Target: Fluoroacetyl-CoA-specific thioesterase-like domain-containing protein, from Bacteroidales

Target sequence: MLIFMKTFTQTIHVDSSMTASKLGSGSLNVFATPAMVAWMENTAILSIENLEEGQTTVGIEINVKHLKASKVSEEITFTSTLIRQEKRIYEFEITAHDSKSNLIGSATHKRATVEIERFMRKLDK

Starting nanobody, numbered sequentially along its chain: QVQLQESGGGLVQPGGSLRLSCAASGSAFLFNLDGWYRQPPGKQREWVATIILAGLTTYADSVKGRFAISRDNAKNTVYLQMNDLKPEDTAVYYCNARLNAKESWGQGTQVTVSS

Computed backbone of the complex, before any changes:
Amino acid sequence: MLIFMKTFTQTIHVDSSMTASKLGSGSLNVFATPAMVAWMENTAILSIENLEEGQTTVGIEINVKHLKASKVSEEITFTSTLIRQEKRIYEFEITAHDSKSNLIGSATHKRATVEIERFMRKLDK
Amino acid sequence: QVQLQESGGGLVQPGGSLRLSCAASGSAFLFNLDGWYRQPPGKQREWVATIILAGLTTYADSVKGRFAISRDNAKNTVYLQMNDLKPEDTAVYYCNARLNAKESWGQGTQVTVSS
Repeated sequence: MLIFMKTFTQTIHVDSSMTASKLGSGSLNVFATPAMVAWMENTAILSIENLEEGQTTVGIEINVKHLKASKVSEEITFTSTLIRQEKRIYEFEITAHDSKSNLIGSATHKRATVEIERFMRKLDK
Repeated sequence: QVQLQESGGGLVQPGGSLRLSCAASGSAFLFNLDGWYRQPPGKQREWVATIILAGLTTYADSVKGRFAISRDNAKNTVYLQMNDLKPEDTAVYYCNARLNAKESWGQGTQVTVSS
């Protein structure tokens, strides 16, 4: 059975601003795990549809594997697939591949729809 | 329903600098204003630079080291600082955002680099 799931794909070049040594997540001049995670989340956000005025999503869970190191200037392609949406919860599978099609990372991710103003008010209590 | 407005373009000599601005209006701007593209005369629109909410940036090879993208989330504005401009940077510059799987584009701002 073929199920039609929403996907979004984007490609970046690893920049010196995204390295472990630059971000403080390691000593090497390689693509940092937290930078990969940020791009994975960004890719998932860009696949979301049907937000109403005054809404956004917030991340509530991400489980990441960083499977292969990448040098500065390498091209990384991120793909996010929305695999489930129930009520206010979105669930994604996210992959990252280099230009040789090696899987360099993978994640599962959950985001929750929130009303922006209400959410921010609750933080002030 | 993101509305985008570019500004800051103009005529400049080679080696000069310009700073472009892209102001966004509407709801939910914090993570949807993604970057800059340009359309050189007679060519297709090409990607220039991207910034995400976390502040990570990436650039096209042709502008790396000369252009710097930044954002001011309080103003819902993204900037493109363009230094050491070259005639091949001549283009209409557009900013782009994506919300609900739909892309929004501004009207563009003309940058002309000519001696």

Every binding verdict here comes from the computed assessment of a predicted structure, and nothing was measured.

## Step 1: Position 99

Leu99→Gly, in CDR3, made a poorer predicted binder than the starting design, which remained the running best. The leucine had only grazed the target's Leu51, yet the glycine variant could not be placed reliably on the target. So small a contact hardly explains the loss, and glycine may instead have left the loop too flexible.

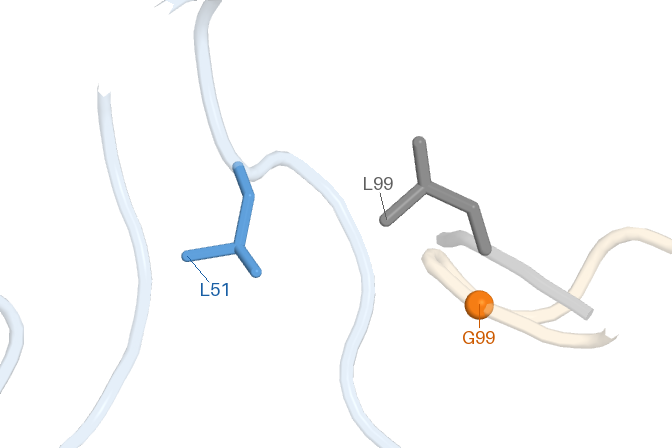
Leu99→Gly laid onto the earlier design's pose, with the old side chain in gray, the new residue in orange and the target's Leu51 in blue. Dashes in these pictures mark polar contacts in a single prediction; the text counts only contacts that most of the models share.

## Step 2: Position 58

Thr58→Val, in CDR2, scored about level with the running best and was not kept. Valine still lay against the target's Met18 and Trp39 but lacked threonine's hydrogen bond to the backbone of target His13. The side chains are similar in shape, which suggests that fit mattered more here than the hydroxyl.

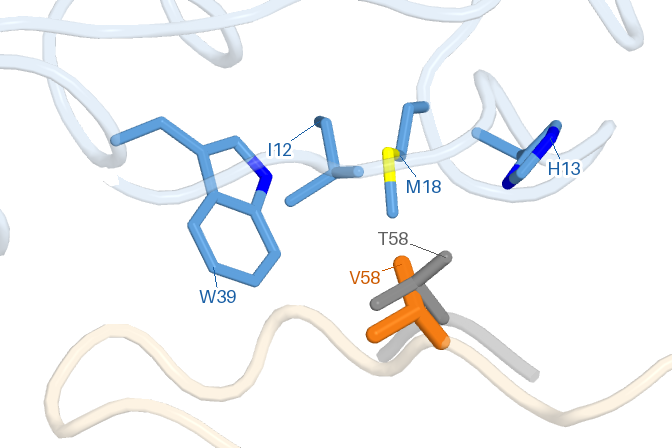
Thr58→Val beside the target's Ile12, His13, Met18 and Trp39.

## Step 3: Position 33

With Leu33→Tyr, in CDR1, predicted binding was far stronger, and the variant became the running best. Leucine had made no consistent contact, whereas the longer aromatic side chain reached the target's Leu46, a hydrophobic helix residue.

The pose also shifted. The binder's Asn32 gained a backbone hydrogen bond to target Asn42 and a contact with target Ile45, while framework Trp47 met target His13. In exchange, the binder's Ile52 left target Ala38, and its Asn100 lost both a contact with target Glu49 and a hydrogen bond to the backbone of target Asn50. The gain may reflect this reseating as well as the ring's own packing.

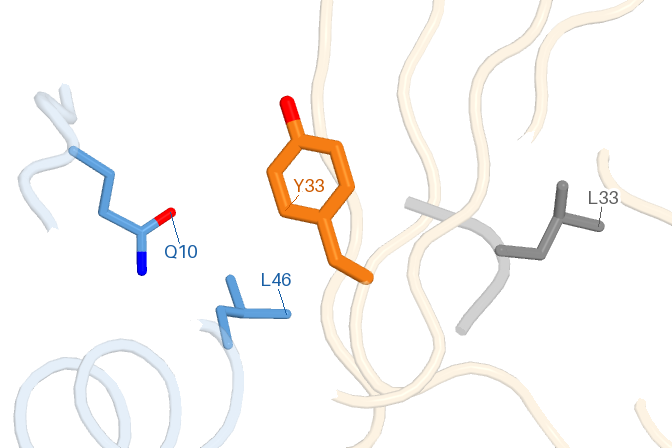
Leu33→Tyr near the target's Gln10 and Leu46, with the old binder laid onto the new pose.

## Step 4: Position 98

Arg98→Val, in CDR3, scored far below the running best and was dropped. Arginine had rested against the target's Phe8 and Leu46, and with valine no dependable binding pose emerged. The long aliphatic stem of arginine can pack against hydrophobic groups that a short, branched side chain probably could not reach.

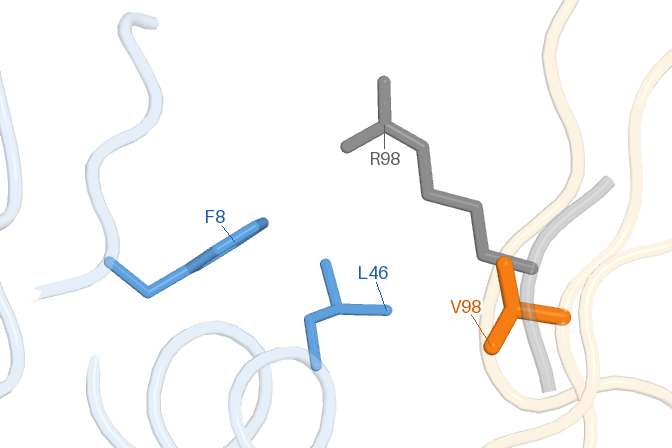
Arg98→Val with the target's Phe8 and Leu46.

## Step 5: Position 56

Leu56→Phe, in CDR2, left predicted binding essentially unchanged, so leucine stayed. The ring kept leucine's contacts with the target's Ala35 and Trp39 and extended to its Met18, Leu23 and Ala38. However, the binder's Trp47 came away from target His13, which may have offset the broader hydrophobic packing.

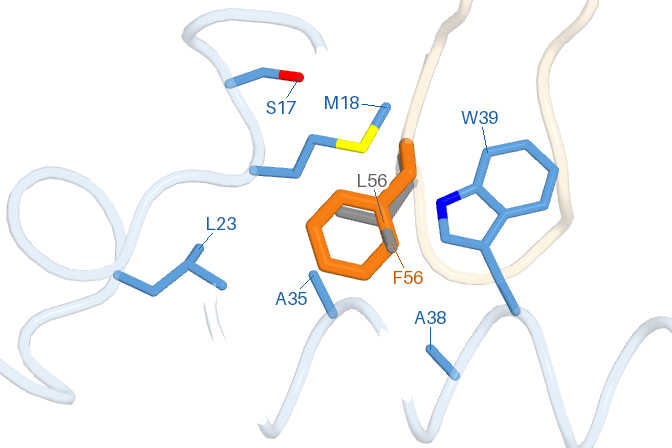
Leu56→Phe among the target's Met18, Leu23, Ala35, Ala38 and Trp39.

## Step 6: Position 98

Arg98→Tyr gave a far poorer predicted binder than the running best and was set aside. Where arginine had covered the target's Phe8 and Leu46, the tyrosine variant had no well-defined placement. An aromatic ring might seem suited to those partners, but this result and valine's together suggest a need for arginine's flexible reach, or perhaps its charge.

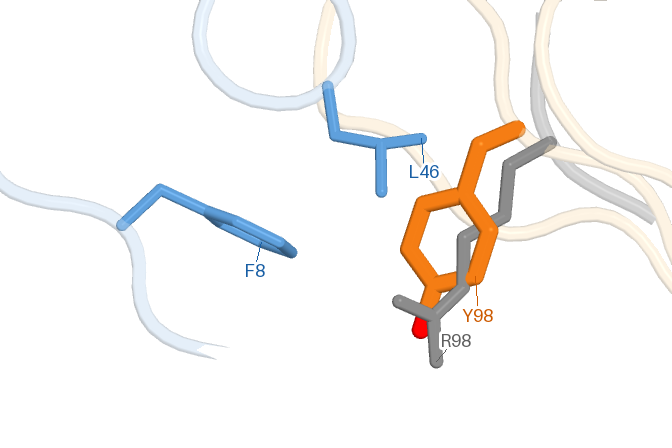
Arg98→Tyr beside the target's Phe8 and Leu46.

## Step 7: Position 30

Leu30→Asn, in CDR1, scored on a par with the running best and was not carried forward. Neither residue held a lasting contact with the target, which probably explains why exchanging a hydrophobic side chain for a polar one mattered so little.

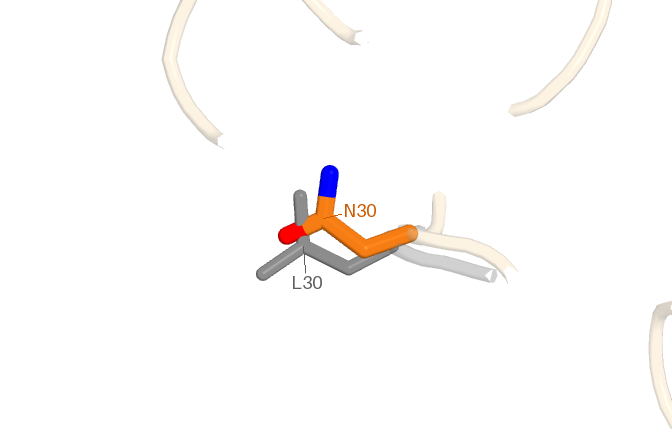
Leu30→Asn, with no target residue near enough to be drawn.

## Step 8: Position 100

Asn100→Asp, in CDR3, made predicted binding far weaker, and the running best stood. Asparagine had packed against the target's Ile48, while aspartate lay against its Leu51. Elsewhere, the binder's Trp47 and Thr50 lost their contacts with target His13 and Trp39, respectively. Since the edit hardly changes shape, the likely cause was the negative charge, placed beside a target segment that includes Glu49.

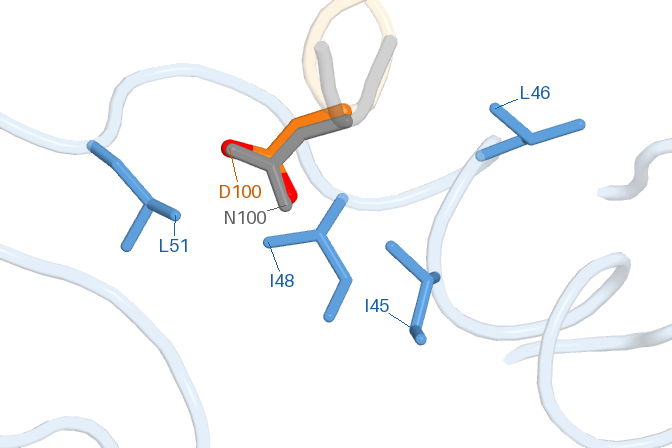
Asn100→Asp near the target's Ile45, Leu46, Ile48 and Leu51.

## Step 9: Position 101

Ala101→Trp, in CDR3, scored far below the running best and was discarded. Alanine had sat against the target's Ser47 and Glu49, with a main-chain hydrogen bond to the backbone of target Ile48. The tryptophan variant found no convincing pose, plausibly because so close an approach of the backbones left no room for an indole.

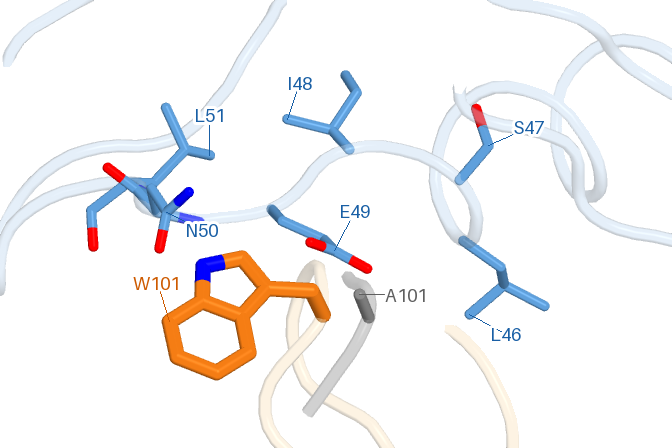
Ala101→Trp along the target's stretch from Leu46 to Leu51.

## Step 10: Position 56

Leu56→Tyr produced a far poorer predicted binder, leaving the running best in place. Tyrosine retained the contacts with target Ala35 and Trp39 and added target Met18 and Ala38, and the binder's Asn100 picked up target Leu51. Meanwhile, the binder's Trp47 parted from target His13, and its Thr50 from target Trp39. Because phenylalanine had been tolerated, the hydroxyl was the probable liability, either crowding this hydrophobic patch or being buried without a partner.

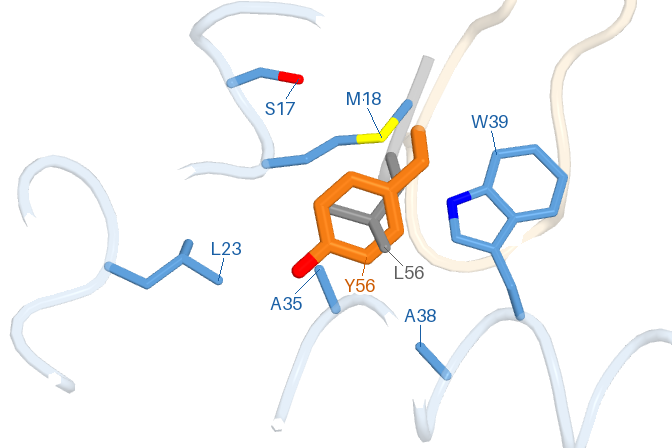
Leu56→Tyr among the target's Met18, Leu23, Ala35, Ala38 and Trp39.

## Step 11: Position 100

Asn100→Ser scored below the running best and was not adopted. Serine touched the target's Ile48 just as asparagine had, so the contacts do not explain the drop. The penalty was milder than aspartate's, consistent with an extra cost for negative charge.

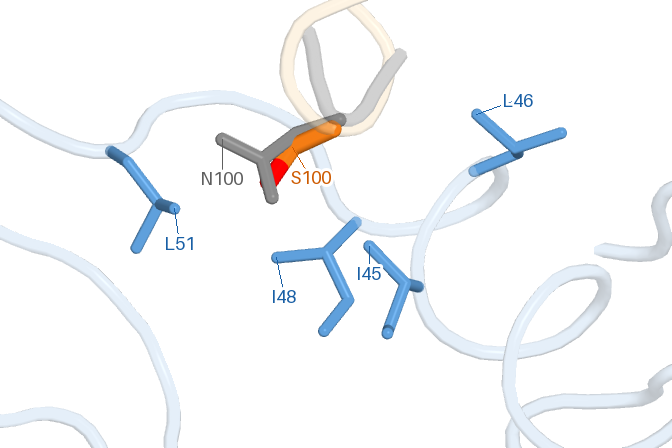
Asn100→Ser with the target's Ile45, Leu46, Ile48 and Leu51.

## Step 12: Position 29

Phe29→Leu, in CDR1, made a better predicted binder and joined Tyr33 in the running best. Both side chains leaned on the target's Ile116, so no new partner accounts for the gain. The smaller, more adaptable leucine may simply have fitted that aliphatic surface more comfortably.

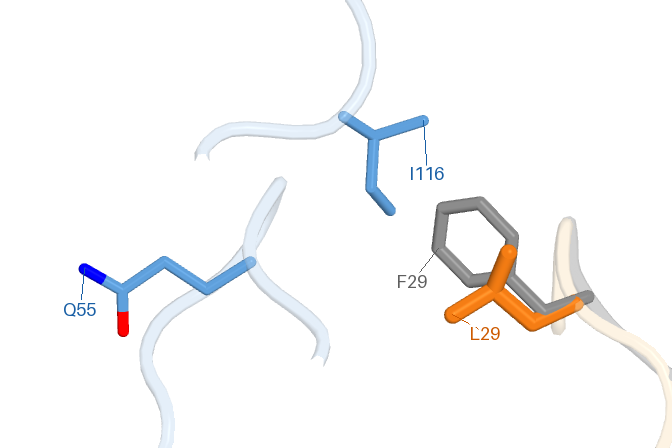
Phe29→Leu beside the target's Gln55 and Ile116.

## Step 13: Position 57

After Thr57→Lys, in CDR2, predicted binding was stronger, and the edit was added to the running best. Lysine, like threonine, only brushed the target's Asp15, Ser17 and Met18. Attraction between its positive charge and target Asp15 is a possible reason, although no salt bridge appeared in the model.

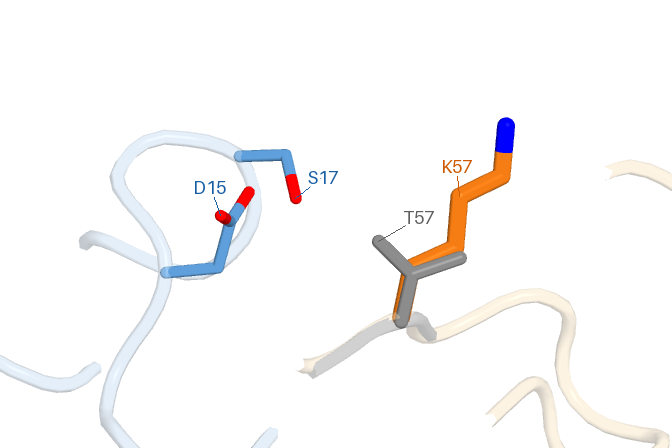
Thr57→Lys near the target's Asp15 and Ser17.

## Step 14: Position 56

Leu56→Ile scored far below the running best, so leucine was retained. Isoleucine stayed on the target's Trp39 but exchanged target Ala35 for Met18. The isomers are similarly hydrophobic, which points to shape: branching next to the backbone may have kept the side chain from settling against target Ala35.

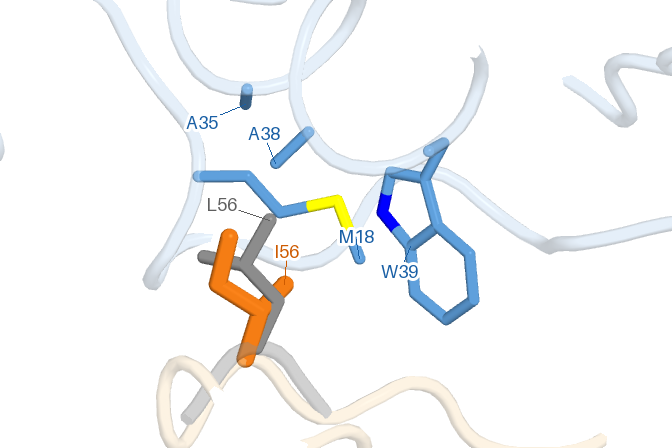
Leu56→Ile with the target's Met18, Ala35, Ala38 and Trp39.

## Step 15: Position 58

The Thr58→Ile variant was a far poorer predicted binder than the running best and went no further. Threonine had nestled against the target's Ile12 and Trp39 while hydrogen bonding to the backbone of its His13. With isoleucine, the binder's placement became uncertain. Valine had given up that bond harmlessly in an earlier design, so the extra bulk is the likelier explanation.

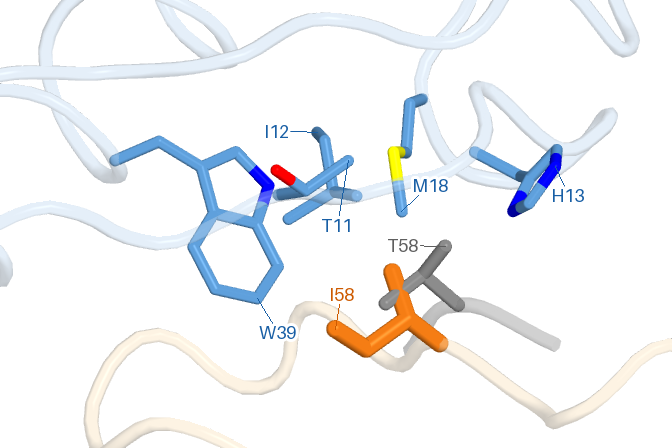
Thr58→Ile beside the target's Ile12, His13, Met18 and Trp39.

## Step 16: Position 56

With Leu56→Asp, predicted binding was far weaker than for the running best, and the edit was dropped. Aspartate still touched the target's Trp39 and even hydrogen bonded to it, but lost leucine's contact with target Ala35. The binder's Arg98 also gained a hydrogen bond to the backbone of target Leu46. These bonds presumably could not repay the cost of stripping water from a carboxylate in a hydrophobic patch.

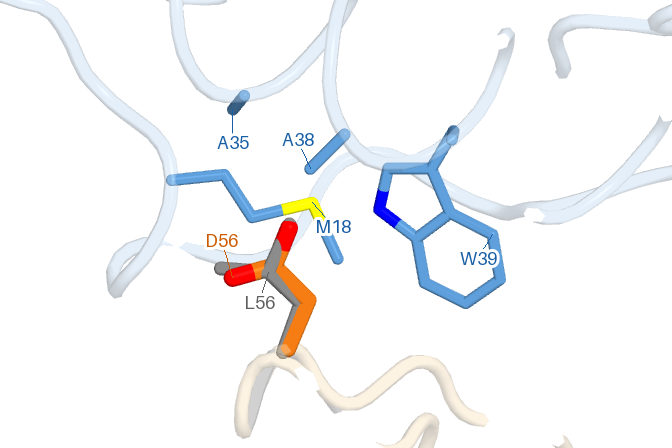
Leu56→Asp among the target's Met18, Ala35, Ala38 and Trp39.

## Step 17: Position 100

Asn100→Gly scored below the running best and was not kept. Asparagine's packing against the target's Ile48 gave way to glancing contact with target Ile45, Leu46 and Ile48. Lost packing and a looser loop may both have contributed, although serine had also fallen short while preserving the contact.

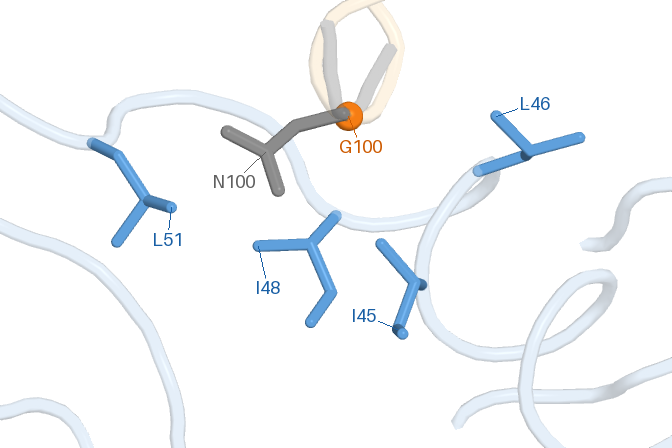
Asn100→Gly near the target's Ile45, Leu46, Ile48 and Leu51.

## The resulting design

The best design overall carried Phe29→Leu + Leu33→Tyr + Thr57→Lys. It was a far better predicted binder than the starting nanobody, and its interface was modelled with confidence.

Final sequence: QVQLQESGGGLVQPGGSLRLSCAASGSALLFNYDGWYRQPPGKQREWVATIILAGLKTYADSVKGRFAISRDNAKNTVYLQMNDLKPEDTAVYYCNARLNAKESWGQGTQVTVSS

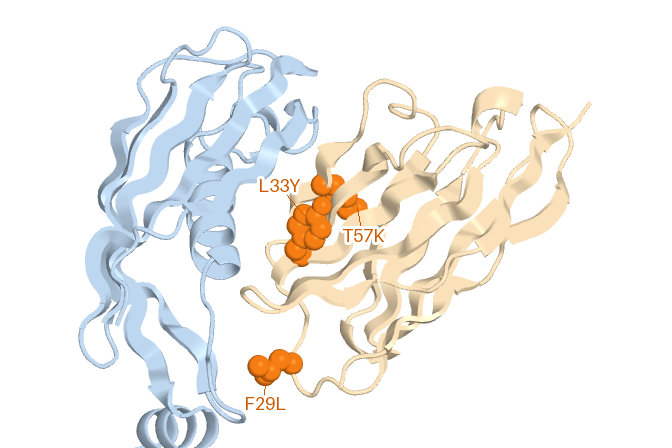
The whole final complex, with the target in pale blue, the binder in pale orange and the side chains that differ from the start as orange spheres.

## What the predictions favored

In CDR1, the predictions favored tyrosine at 33 against target Leu46, the edit with the largest gain, and leucine over phenylalanine at 29 against target Ile116. The binder's Asn32 engaged target Asn42 and Ile45, while position 30 accepted a polar residue.

In CDR2, Ile52, Leu56 and Thr58 gathered around target Trp39. Position 56 suited leucine or phenylalanine, position 58 a small branched residue such as threonine or valine, and position 57 lysine over threonine. The binder's Trp47, Tyr59 and Asp61 met target His13, and its Lys64 hydrogen bonded to target Ser73, but these positions, like 32 and 52, were never varied.

In CDR3, the original residues beat every replacement tried: long, flexible Arg98 on target Leu46, Leu99 perhaps steadying the loop, neutral Asn100 on target Ile48, and small Ala101 pairing with that residue's backbone.

The predictions argued against glycine at binder positions 99 and 100, serine or aspartate at 100, valine or tyrosine at 98, and added bulk at 58 or 101. At 56 they disfavored a hydroxyl, a negative charge or branching next to the backbone. Overall, they favored closely fitting hydrophobic contact with the target's helical surface, and extra contacts or hydrogen bonds alone did not ensure stronger predicted binding.